Client: My target is a Brix domain-containing ribosomal biogenesis protein from Methanotrichaceae: MRFTTSRRPSPRARRFGRVLANYFGARYMTRGKSGLEDGDEVWMVVVEGSGGPAGLARRSGGEERILRFSAVQEGGAKRLTRKRAAVVGSGKAAAEVAEFFGLDLSPTASEGRLVRVQDGTIDLVDDGDLILRLEI

The starting binder is this nanobody: EVQLVESGGGVVQPGRSLRLSCAASGFTISSYFMSWVRQAPGKGLEWIGDIGRRGNTLYNPSLKSLVTISRDDSTNTLYLQMNSLRAEDTAIYYCAKLGVGIVPTPDLWGKGTLVTVSS

Where do they meet?

Consultant: Every structure and outcome here is a computed prediction, untested by experiment. Numbering is sequential along each chain, with no antibody scheme.

The binder's Phe33 (CDR1), Asp50 (CDR2) and Leu98 (CDR3) gather around Arg68 on a target strand, with Asp50 forming a salt bridge. CDR2 also runs beside target Val47 and Glu48. In CDR3, Ile102 and Val103 reach a target helix bearing Ala93, Glu96, Val97 and Phe100.

Client: How does Y59W in the binder affect the thermodynamic favourability of binding?

Consultant: It is predicted to go up. Tyr59 in CDR2 makes a backbone-to-backbone hydrogen bond with target Glu48. Tryptophan keeps it and also lies against target Glu48, Gly49 and Ser50. Binder Thr57 gains hydrogen bonds to target Ser50, though binder Leu58 loses contact with target Arg68. The broader ring probably helps seat CDR2 where the strand becomes a loop. This mutant becomes the working design.

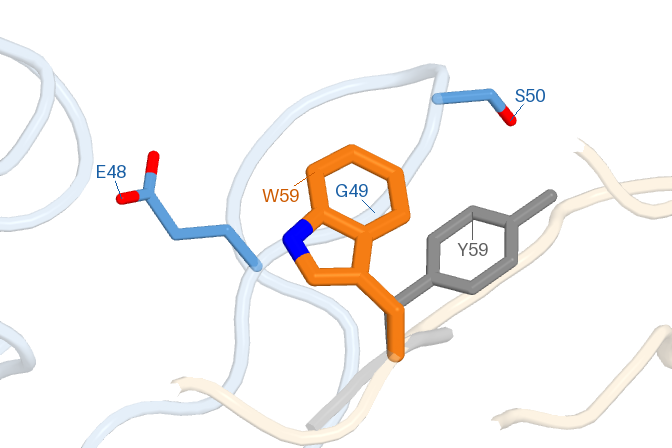
Y59W beside target Glu48, Gly49 and Ser50, with the old side chain gray, the new one orange and target residues blue. Each close-up shows one of several predicted models, with close polar atoms joined by dashes; only those that persist from model to model count as bonds in the text.

Client: I'm worried F33E, R54H and I102N together might wreck binding. Should I be?

Consultant: Yes, binding is predicted to worsen sharply. In the working design, Phe33 touches target Arg68, Arg54 pairs with target Glu135, and Ile102 rests on the target helix. The mutant has no reliable bound arrangement, so its contacts are unknown. Giving up two hydrophobic side chains and a positive charge could explain that, but no single substitution can be blamed.

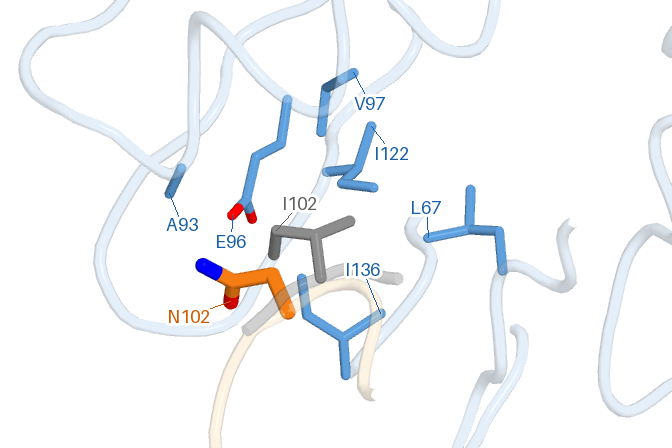
I102N with target Ala93, Glu96, Val97 and Ile136.

Client: Verdict on F33L, D50E and L98Q?

Consultant: Detrimental, as modelled. Leu33 still touches target Arg68 and Glu50 keeps the salt bridge, but Gln98 only grazes the arginine that leucine leaned on. The binder gains contacts to target Arg31, Val45 and Arg65, while losing its salt bridge to Glu135 and hydrogen bonds to Ser50. Reshaping the arginine's surroundings may shift the whole binder, although the three effects cannot be separated.

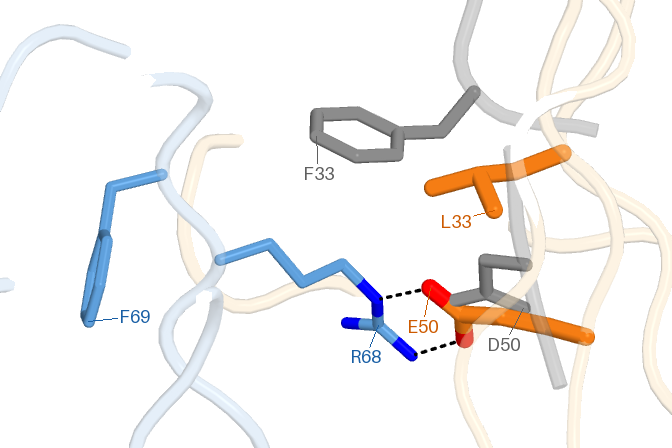
D50E and F33L with target Arg68 and Phe69.

Client: Up, down, or flat: binding after L58H?

Consultant: Down, by prediction. Leu58 in CDR2 sits against target Val47 and Ala54. Histidine keeps Ala54, reaches target Arg68 and hydrogen-bonds to the backbone of target Phe69, but leaves Val47. Binder Leu98 also loses target Arg68, and binder Ile102 loses target Val97. The polar bond apparently cannot repay the lost hydrophobic packing.

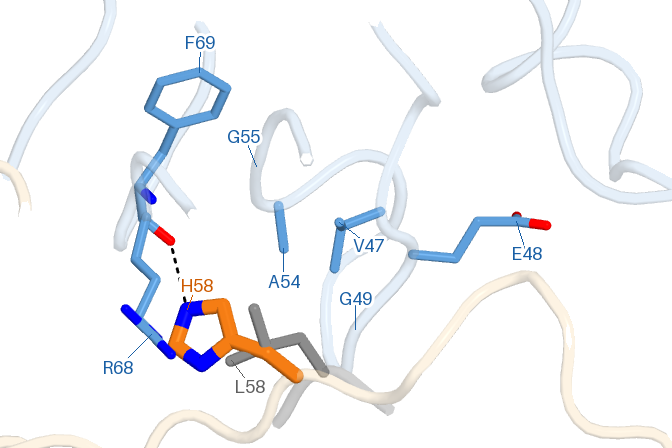
L58H with target Val47, Ala54, Arg68 and Phe69.

Client: Classify the effect of D50W on binding as increased, decreased, or unchanged.

Consultant: Decreased, and greatly so in the prediction. Binder Asp50 offers target Arg68 a compact negative charge. Tryptophan is neutral and much larger, and the mutant finds no dependable placement. The missing salt bridge and crowding are both plausible causes.

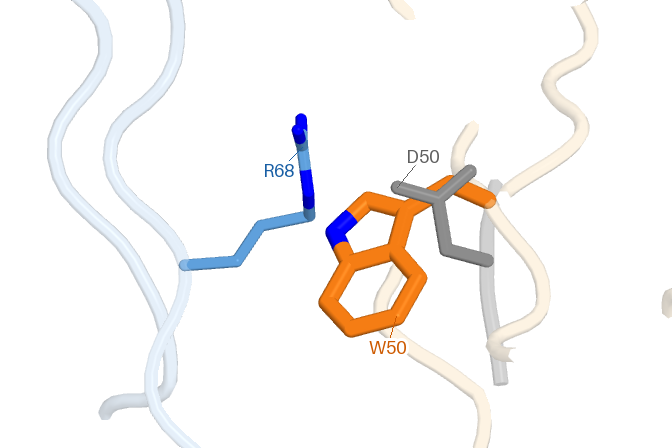
D50W with target Arg68.

Client: What's your best estimate: do F33W, L58I and I102N strengthen, weaken or preserve binding?

Consultant: They weaken it, by this computed estimate. Trp33 still meets target Arg68, and Ile58 retains target Val47 and Ala54. Asn102 keeps the backbone hydrogen bond to target Glu96 and touches target Ala93 and Val97, but lacks isoleucine's packing against Glu96 and Ile136. A polar amide may suit this largely hydrophobic patch poorly, though the other substitutions could contribute.

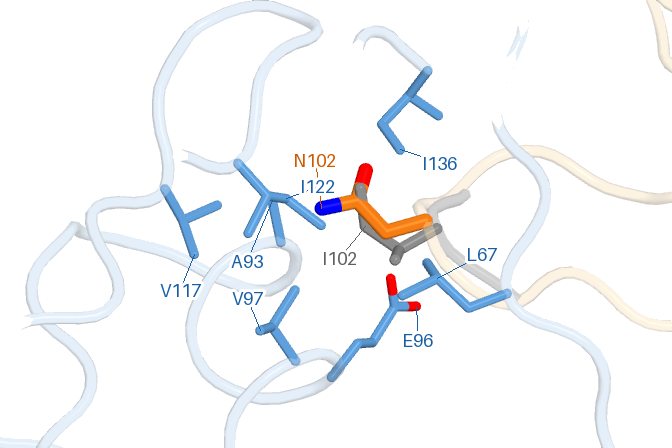
I102N among target Leu67, Ala93, Glu96, Val97 and Ile136.

Client: What does T57S do to the favourability of binding?

Consultant: It is essentially unaffected in the model. Thr57 in CDR2 hydrogen-bonds to target Ser50 through both backbone and side chain. Serine keeps only the backbone bonds, which suggests that those matter more. The working design still carries Y59W alone.

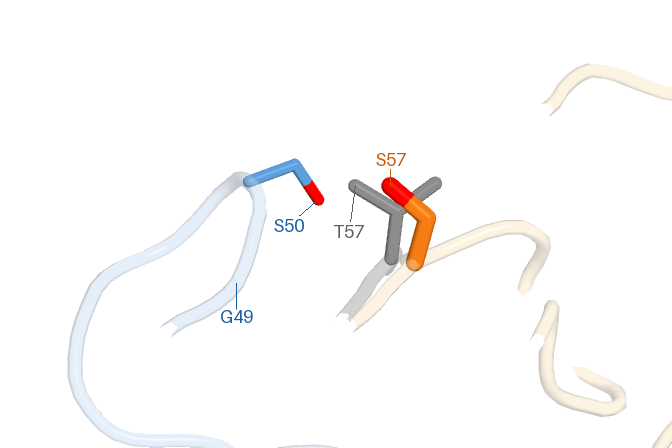
T57S with target Gly49 and Ser50.

Client: Should I worry that L98D might spoil binding?

Consultant: Yes, predicted binding is far worse. Leu98 lies against target Arg68, and with aspartate no trustworthy complex emerges. An acid near arginine sounds attractive, but arginine also has nonpolar surface to pack against. With binder Asp50 already supplying a countercharge, burying another acid may cost more than it returns.

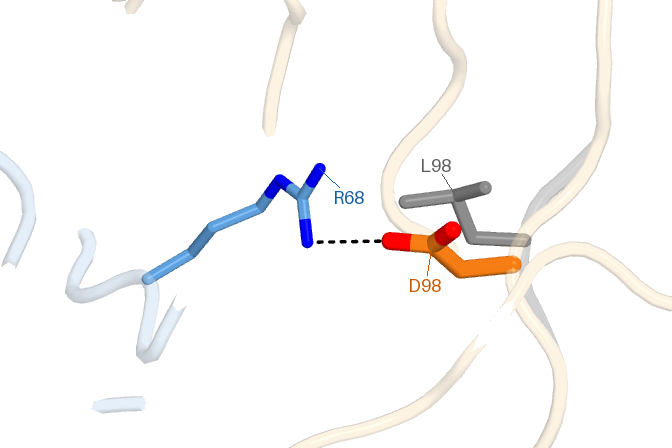
L98D with target Arg68.

Client: Your verdict on L58F?

Consultant: Strongly detrimental, the prediction says. Leucine fits against target Val47 and Ala54, whereas the phenylalanine mutant cannot be placed with any certainty. Both side chains are hydrophobic, so I suspect shape: this spot may not accommodate a rigid ring well, which would also fit the histidine result.

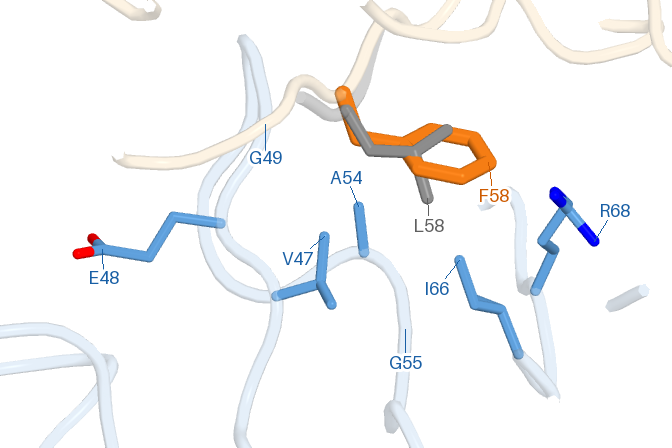
L58F with target Val47, Ala54, Ile66 and Arg68.

Client: Is binding up, down, or flat after R54L, W59Y and G99S?

Consultant: Far down, as computed. The substitutions remove the charge that pairs Arg54 with target Glu135 and the tryptophan covering target Glu48, Gly49 and Ser50. Gly99 in CDR3 has no lasting target contact, but serine could restrict the loop's shape. Restoring tyrosine reverses an earlier gain and probably contributes, but there is no credible bound structure from which to divide the loss.

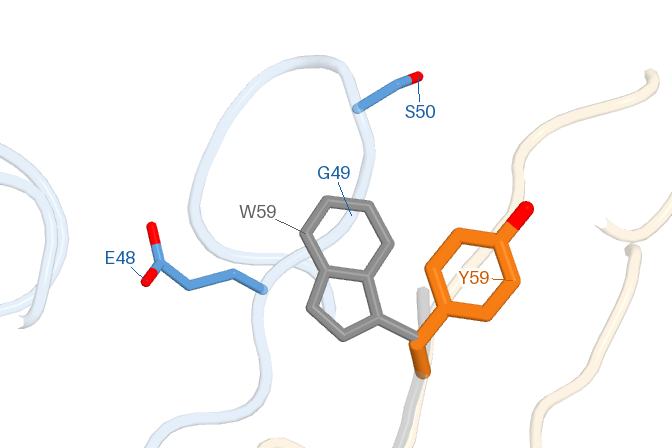
W59Y with target Glu48, Gly49 and Ser50.

Client: Would you classify binding after F33Y as increased, decreased, or unchanged?

Consultant: Increased, according to the prediction. Both rings rest against target Arg68. Elsewhere, the backbone of binder Pro104 gains a hydrogen bond to that arginine, while binder Lys64 loses its salt bridge to target Glu48. Tyrosine may settle the arginine against CDR3, but its hydroxyl shows no bond to the target, so the contacts explain this only partly. F33Y joins Y59W in the working design.

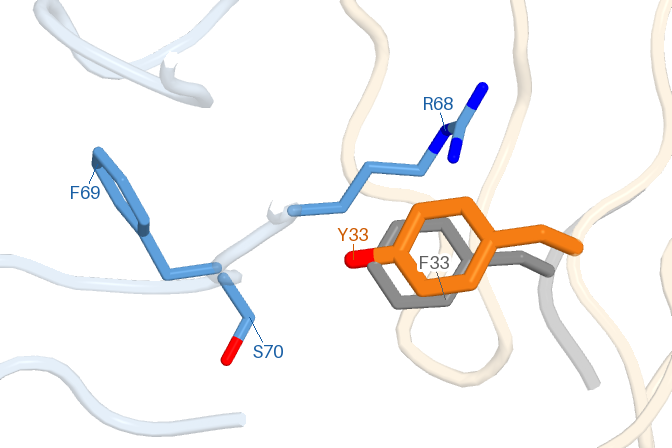
F33Y with target Arg68, Phe69 and Ser70.

Client: Could you estimate whether Y33E strengthens, weakens or preserves binding?

Consultant: It is expected to weaken it. Glutamate hardly reaches target Arg68, where tyrosine provided packing, and binder Pro104 loses its hydrogen bond there. Binder Asn56 and Ile102 lose target Ser70 and Val97 respectively, although binder Pro61 picks up target Val45. At position 33, a ring seems to serve the arginine better than an opposite charge does, so tyrosine stays.

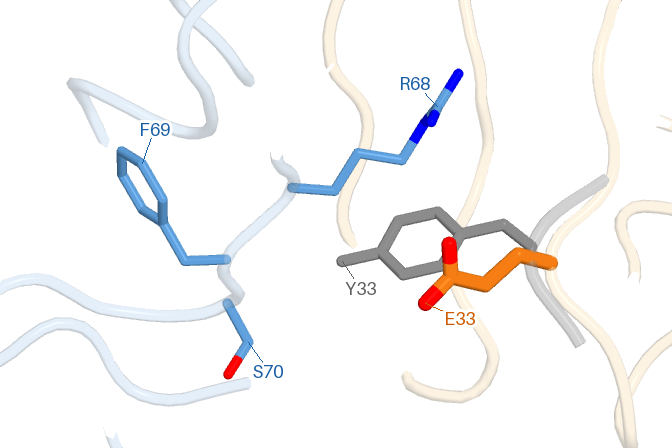
Y33E with target Arg68, Phe69 and Ser70.

Client: How is the favourability of binding affected by W59R, V103L and P104W?

Consultant: It goes down steeply in the prediction. Trp59 covers the target from Glu48 to Ser50, Val103 nestles among target Arg65, Ile66, Leu67 and Phe100, and Pro104 bonds to target Arg68. The mutant yields no convincing complex to compare. Larger side chains may crowd CDR3 just as it loses proline's rigidity and CDR2 loses its broad ring, but these possibilities remain entangled.

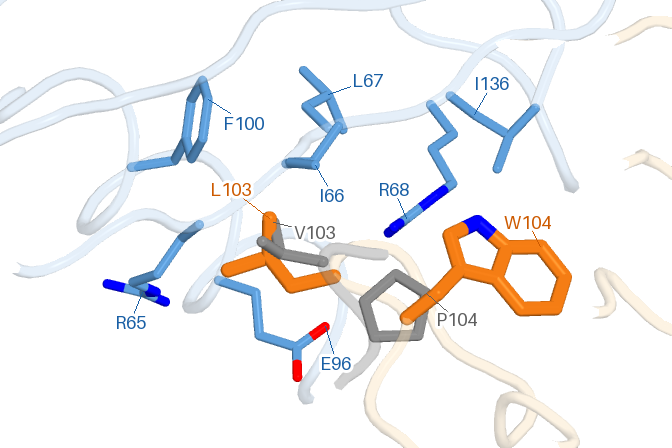
V103L and P104W with target Arg65, Ile66, Leu67, Arg68 and Phe100.

Client: I'm worried R53I, R54K and I102P might wreck binding. Should I be?

Consultant: No, together they are predicted to enhance it. Pro102 retains isoleucine's packing against target Ala93, Glu96, Val97 and Ile136. Having no backbone NH, it gives up the hydrogen bond to Glu96, but binder Val103 now supplies one. Pro102 bonds instead to the backbone of target Arg68, and binder Pro104 adds packing on that arginine.

In CDR2, Arg53 only brushes target Ile136, and Ile53 makes no stable contact. Lys54 just skims target Ser70 and Glu135, where arginine had a hydrogen bond and a salt bridge. Proline may hold CDR3 in a suitable shape, but the credit belongs to the set, and all three enter the working design.

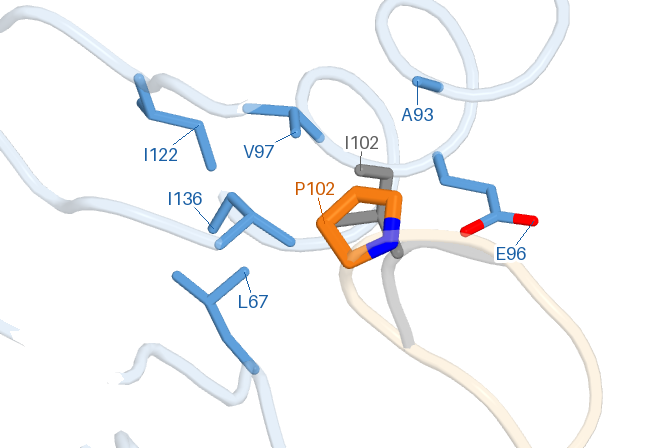
I102P with target Ala93, Glu96, Val97 and Ile136.

Client: Verdict on D50Y?

Consultant: Severely detrimental, as modelled. Tyrosine cannot replace the salt bridge from binder Asp50 to target Arg68, and no well-defined binding position emerges. As with tryptophan, a bulky neutral ring seems a poor exchange for a small acid.

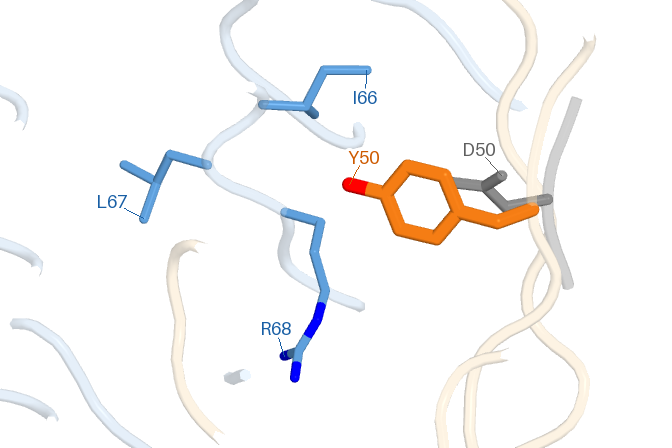
D50Y with target Ile66, Leu67 and Arg68.

Client: Which design comes out best overall?

Consultant: The one carrying F33Y, R53I, R54K, Y59W and I102P. It is predicted to bind far better than the start, with a confidently modelled interface. Its sequence is: EVQLVESGGGVVQPGRSLRLSCAASGFTISSYYMSWVRQAPGKGLEWIGDIGIKGNTLWNPSLKSLVTISRDDSTNTLYLQMNSLRAEDTAIYYCAKLGVGPVPTPDLWGKGTLVTVSS

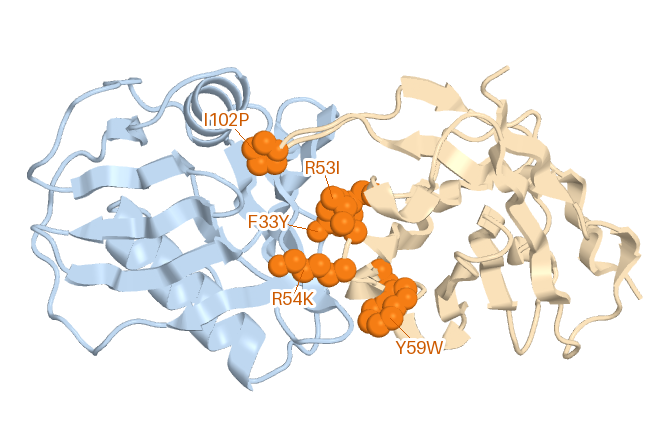
The whole final complex, with the target pale blue, the binder pale orange and side chains that differ from the start as orange spheres.

Client: So what does this target want from a binder?

Consultant: The predictions favour surrounding target Arg68 with one small acid, Asp50, and with packing from Tyr33 and Leu98. Along the target's Val47 to Ser50 stretch, they favour backbone pairing through binder positions 57 and 59, with threonine or serine at 57, an aliphatic leucine at 58 and tryptophan's broad ring at 59. Between the target's strand and helix, they favour compact nonpolar CDR3 residues whose backbone also makes hydrogen bonds: Pro102, Val103 and Pro104, though that evidence comes only from combined substitutions.

They argue against extra acids at binder positions 33 and 98, rings at 50 and 58 and, more tentatively, a polar side chain at 102 or added bulk at 103 and 104. The outlying salt bridges to target Glu48 and Glu135 appear expendable, since the best predicted design has neither.